A largely helical patch on a DUF2249 domain-containing protein from Betaproteobacteria poses a mixed chemical problem. Aliphatic side chains and a loop proline lie beside glutamines, glutamates and a histidine, so a binder must cover nonpolar surface while accommodating polar and charged groups. The binder here is a nanobody, numbered sequentially along its chain, as is the target. All structures and binding effects are computed from models of the complex, not measured.

Target: MTGAGAPGARTWNADDGLHVDVRGLQAPQPLVLILQMVHEVGPHGVLIVHHDRDPLLLYPELVQIGWWAERIPGEPGEVRLRLAAAP

Starting nanobody: QVQLVESGGGLVQAGGTLKLSCAASGSTSSIFEMAWYRQAPGKQRELVASIFSNGKIYYADSVKGRFTISKDNAENTLYLRMNSLKPEDTAVYYCKALSFESGLDYAYWGQGTQVTVSS

In the starting model, nanobody F32 in CDR1 rests on target P28, L31 and V32. CDR2 follows the target's helical surface from V32 to E40, while CDR3 reaches target A27, P28, L31, L57 and E61. Framework residues Y37 and L47 meet target Q64 and I65, respectively. Each mutant is made from the running best, initially this design, and compared with it.

## Y106M in CDR3

Nanobody Y106 has no steady contact with the target, and Y106M exchanges its phenol ring for a flexible thioether. The computed result is tighter binding, and the mutant becomes the running best. Methionine makes no steady contact either, and nanobody F52 loses its contact with target H39. The contacts do not explain the gain.

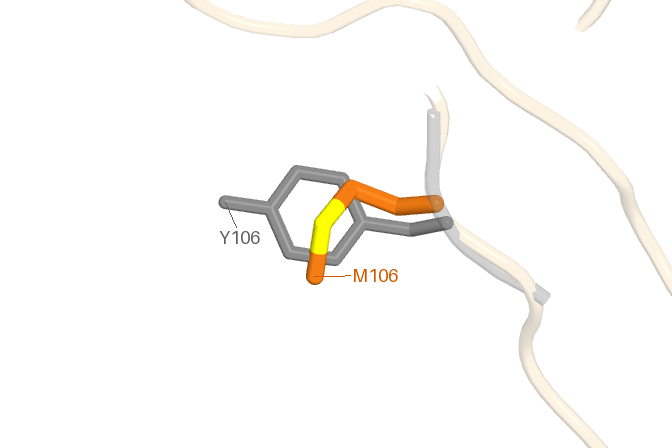
Y106M, with the old side chain gray and the new one orange; target residues, blue in other close-ups, are too distant to be drawn. Each close-up shows one of several predicted models, with close polar atoms joined by dashes; only those that persist from model to model count as bonds in the text.

## F100I in CDR3

Nanobody F100 lies against A27 and P28 in a target loop, and F100I replaces its ring with a branched aliphatic group. Put simply, the binder is predicted to stick less tightly, so F100 stays. Isoleucine reaches the same residues, which suggests that shape matters: a flat ring may fit against proline better than a branched chain does.

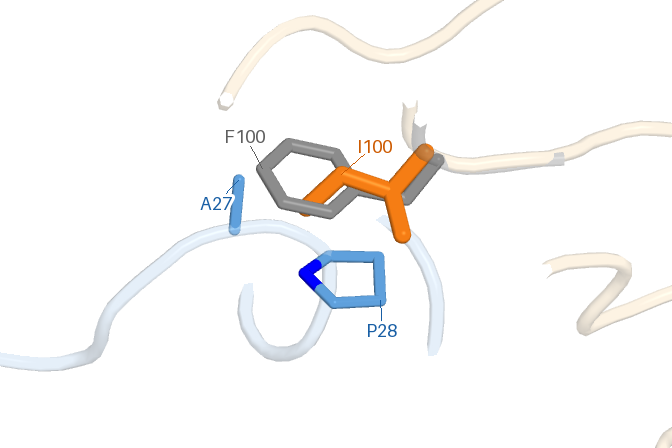
F100I beside target A27 and P28.

## Y58L in CDR2

Nanobody Y58 covers target Q36, H39 and E40 and forms a hydrogen bond with E40. Y58L substitutes a shorter, wholly nonpolar side chain. Modelled binding falls far behind that of the running best, and the mutant cannot be placed reliably on the target. Leucine probably lacks both the reach and the hydrogen bonding that suit this polar patch.

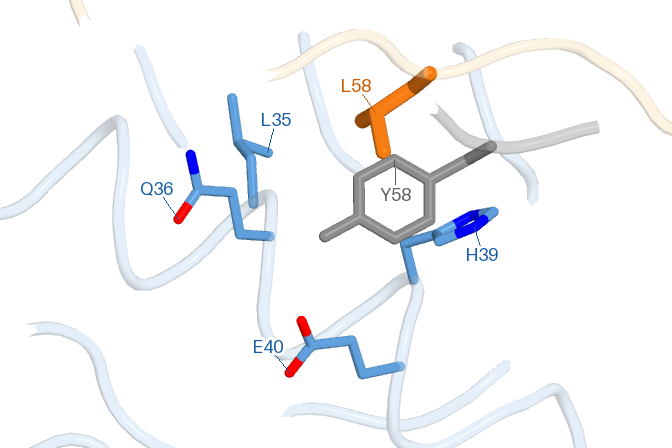
Y58L with target L35, Q36, H39 and E40.

## F100H in CDR3

F100H replaces the nanobody's phenyl ring on target A27 and P28 with a smaller, more polar imidazole. Assessed against the target, the mutant shows a predicted gain in affinity, and F100H joins Y106M in the running best. Histidine keeps the same partners. It plausibly preserves a flat face for the proline while tolerating nearby water better than phenylalanine does.

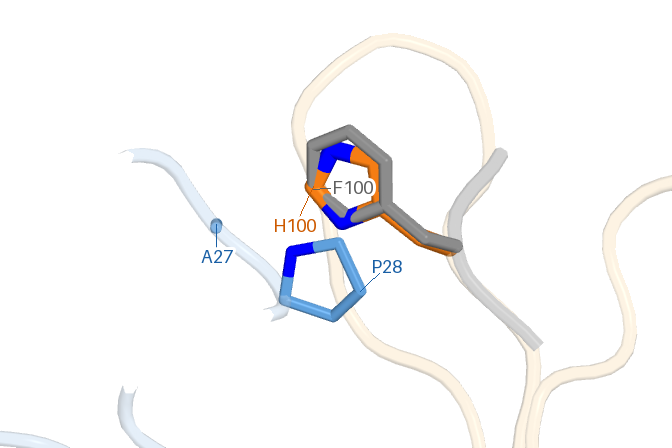
F100H beside target A27 and P28.

## H100R in CDR3

Nanobody H100 now sits on target A27 and P28, and H100R puts a long, positively charged side chain in its place. Much weaker binding is computed, with no dependable arrangement of the complex, so histidine is retained. Arginine has a planar tip, but its long, flexible stem may make it a poor replacement for a ring held close to the backbone.

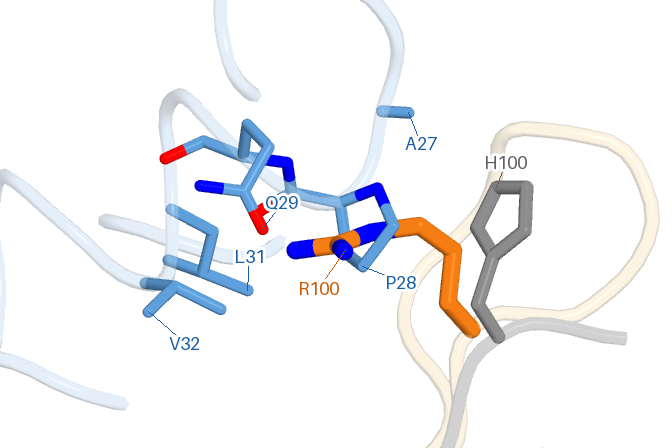
H100R laid onto the earlier design's pose, with target A27, P28, Q29, L31 and V32.

## D105L in CDR3

In the running best, nanobody D105 touches the nonpolar target residues P28, L31 and L57. D105L trades its carboxylate for a similarly branched hydrocarbon. The binder is expected to hold far less tightly, and the model settles on no convincing complex. Nonpolar neighbors need not call for a nonpolar residue: aspartate may help shape CDR3, although its target contacts do not show this.

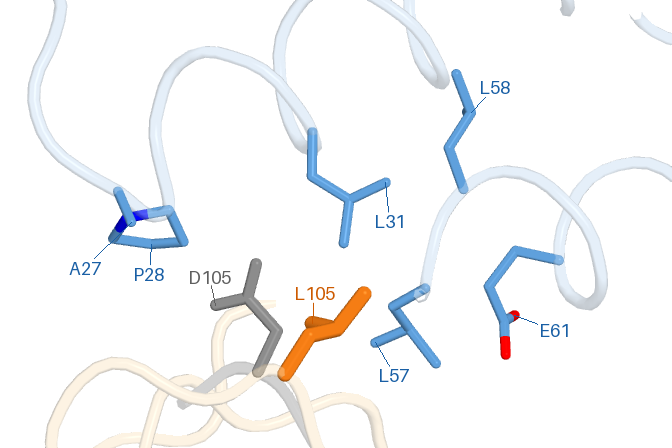
D105L laid onto the earlier design's pose, with target A27, P28, L31, L57, L58 and E61.

## A107N in CDR3

Nanobody A107 only grazes target E61, and A107N enlarges its methyl group into a side chain bearing an amide. Predicted binding trails that of the running best. Asparagine brushes target L57 and E61 without engaging either firmly, so it may give up some hydration with no hydrogen bond to the target in return.

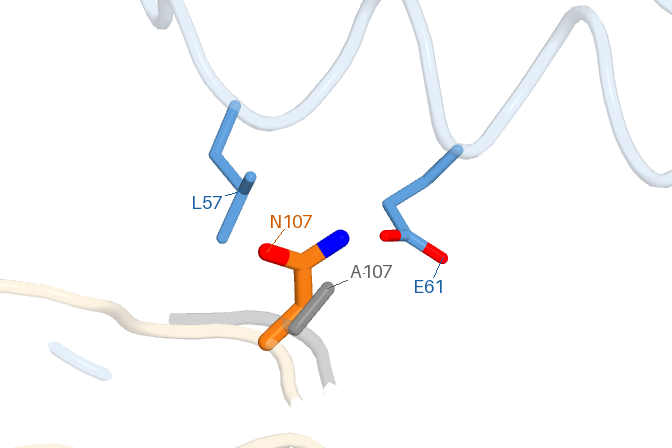
A107N near target L57 and E61.

## F32S in CDR1

Nanobody F32 covers the nonpolar cluster of target P28, L31 and V32. F32S leaves a small hydroxyl-bearing side chain in place of the ring. The mutant shows a large loss in predicted affinity, and its position on the target becomes uncertain. The ring probably serves as a hydrophobic anchor, burying surface that serine is too small and polar to cover.

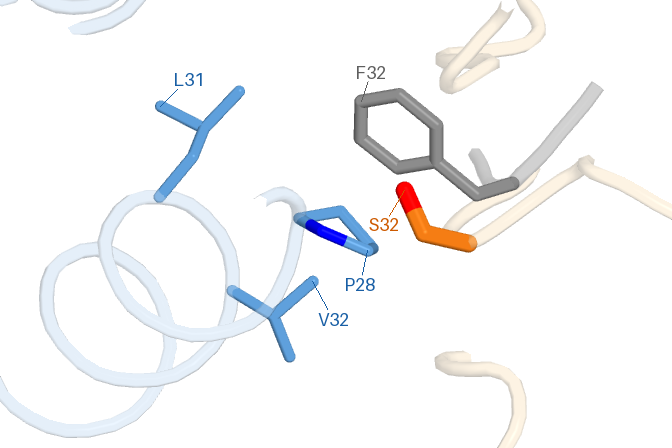
F32S with target P28, L31 and V32.

## D105F in CDR3

D105F places an aromatic ring where the nanobody's aspartate meets target P28, L31 and L57. The calculation gives far weaker binding and no trustworthy docking geometry. Since leucine and phenylalanine fare alike, the position seems to need the small size or the charge of aspartate, and these mutants cannot tell which.

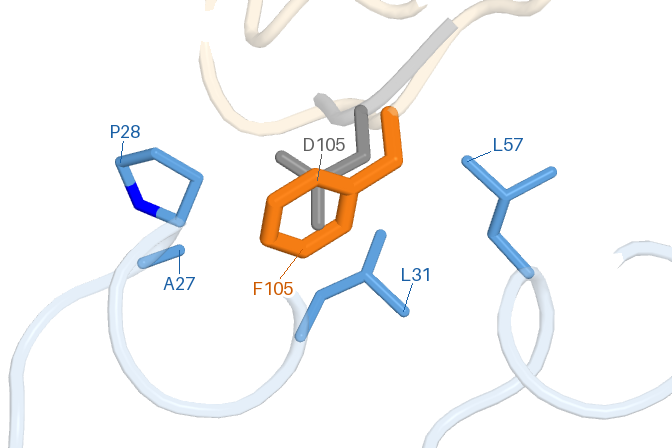
D105F laid onto the earlier design's pose, with target A27, P28, L31 and L57.

## S50R in CDR2

Nanobody S50 makes only glancing contact with target H39, and S50R adds both length and positive charge. In short, the binder is predicted to stick about as well as before, and the substitution is not carried forward. Arginine lies against target H39, hydrogen-bonds to it and forms a salt bridge with target E61. The cost of dehydrating and immobilizing a long charged chain may cancel these new interactions.

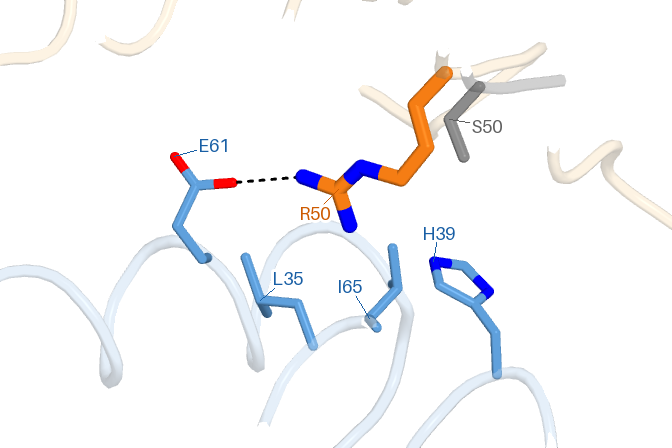
S50R among target L35, H39, E61 and I65.

## Y58H in CDR2

Y58H puts a smaller polar ring in place of the nanobody tyrosine that spans target Q36, H39 and E40 and hydrogen-bonds to E40. Modelled binding falls short of that of the running best. Histidine retains only the H39 contact, though nanobody K56 now also touches target Q36. The loss is milder than with leucine, suggesting that a polar ring does part of the job while tyrosine's length and hydroxyl secure E40.

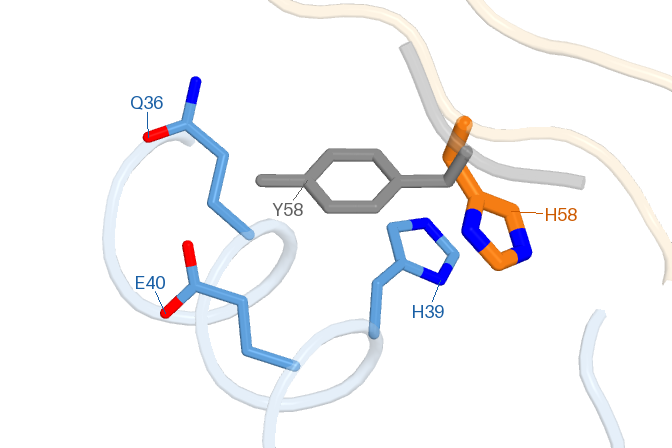
Y58H with target Q36, H39 and E40.

## L98G in CDR3

Nanobody L98 presses against target E61, and L98G removes its side chain entirely. Computed affinity drops sharply, and no well-defined complex emerges. Glycine probably leaves a gap at the interface, and it may also loosen the CDR3 backbone that positions other contact residues.

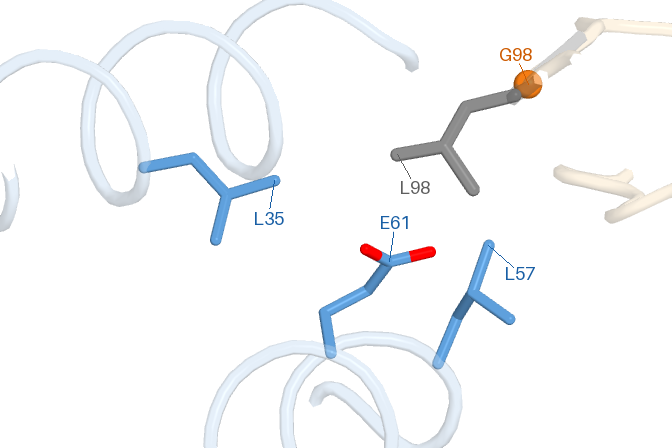
L98G with target L35, L57 and E61.

## F52H in CDR2

Nanobody F52 rests on target V32, L35 and Q36. F52H keeps an aromatic ring but makes it smaller and more polar. The computed outcome is much weaker binding, with the mode of association left unresolved. The exchange that suits position 100 thus does not transfer here, perhaps because burial against valine and leucine leaves the imidazole nitrogens without adequate partners.

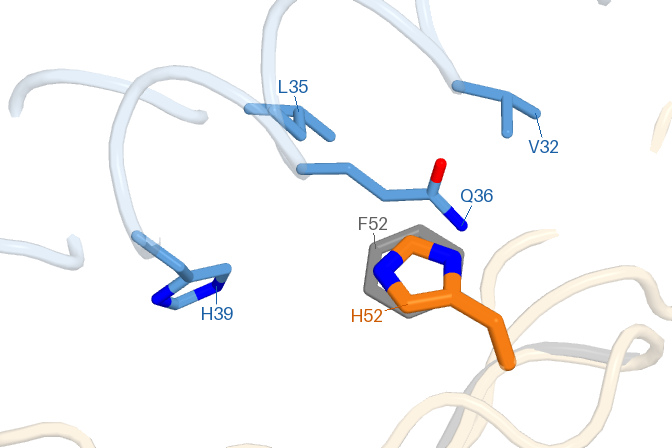
F52H laid onto the earlier design's pose, with target V32, L35, Q36 and H39.

## N54D in CDR2

Nanobody N54 forms a hydrogen bond with target Q36, and N54D turns its amide into a carboxylate of nearly the same shape. The binder is predicted to stick more tightly, and N54D enters the running best alongside Y106M and F100H. Aspartate keeps the hydrogen bond to Q36. A charged acceptor may strengthen that bond, improving the interface without adding a partner.

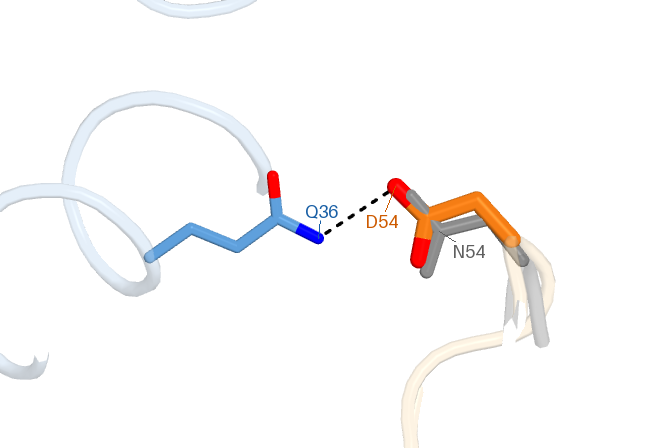
N54D beside target Q36.

## F52S in CDR2

F52S removes the nanobody ring that covers target V32, L35 and Q36, leaving a short polar side chain. Predicted binding lags far behind that of the running best, and the model finds no reliable placement. Together with the histidine mutant, this points to a need for a large nonpolar face against this stretch of helix.

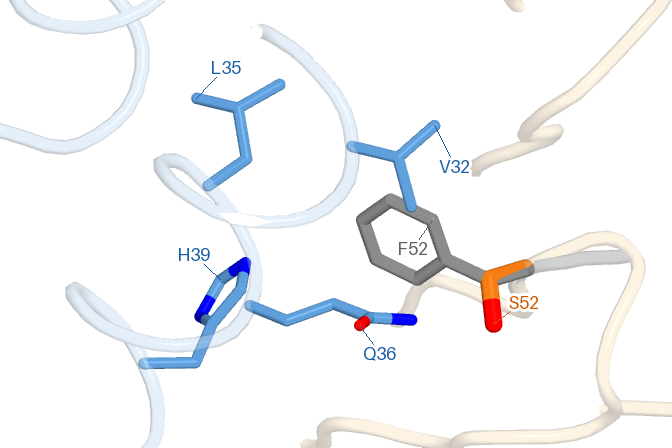
F52S laid onto the earlier design's pose, with target V32, L35, Q36 and H39.

## K56W in CDR2

Nanobody K56 forms a salt bridge with target E40, and K56W replaces its charged chain with a bulky indole. The mutant shows a loss in modelled affinity, so lysine stays. Tryptophan spreads over target Q36, H39 and E40, but the salt bridge disappears, and nanobody Y58 loses its contacts with Q36 and E40, including the hydrogen bond. The indole appears to compete with tyrosine for the same surface.

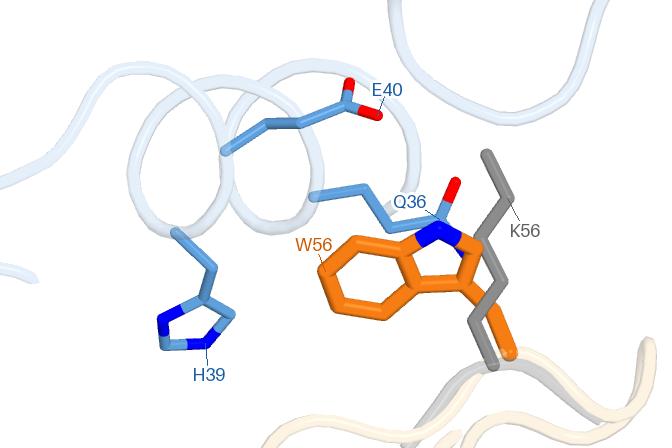
K56W with target Q36, H39 and E40.

## The resulting design and its site

The best design overall carries N54D, F100H and Y106M, and its predicted binding is far better than that of the starting nanobody.

Final nanobody: QVQLVESGGGLVQAGGTLKLSCAASGSTSSIFEMAWYRQAPGKQRELVASIFSDGKIYYADSVKGRFTISKDNAENTLYLRMNSLKPEDTAVYYCKALSHESGLDMAYWGQGTQVTVSS

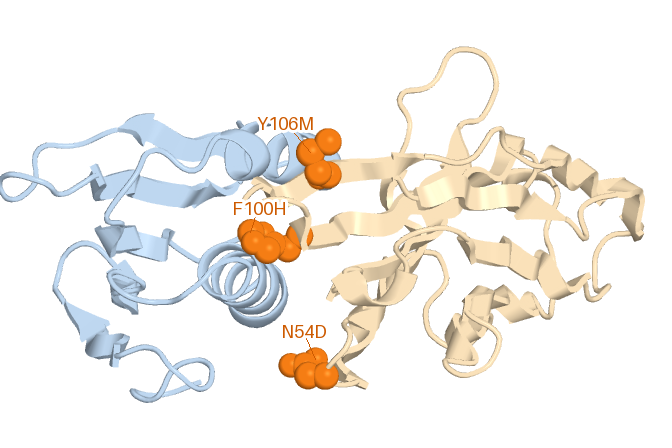
The whole final complex, with the target pale blue, the nanobody pale orange and the side chains from N54D, F100H and Y106M as orange spheres.

This complex is modelled with confidence. Nanobody K96 forms a salt bridge with target E61, framework Y37 and W109 meet target Q64, and framework L47 meets target I65. None of these nanobody positions is varied, so their preferences remain open.

Elsewhere, the predictions favor large nonpolar rings at nanobody positions 32 and 52 to cover target P28, L31, V32 and L35, with the bulk of leucine at position 98 against target E61. For the polar stretch of target Q36, H39 and E40, they favor specific partners: aspartate at nanobody position 54 as a hydrogen-bond acceptor, lysine at 56 as a countercharge, and tyrosine at 58 for its ring and hydroxyl. Against the target loop they prefer a compact ring at position 100, with histidine the best of those tried. They also favor aspartate at 105 and methionine at 106, for reasons the contacts leave unclear, and alanine over asparagine at 107.

The predictions argue against making the nonpolar anchors smaller or more polar, placing arginine or isoleucine at nanobody position 100, or putting a large hydrophobic residue at 105. Added contact alone brings no predicted benefit at positions 50 and 56, and bulk that displaces an existing salt bridge or hydrogen bond is best avoided.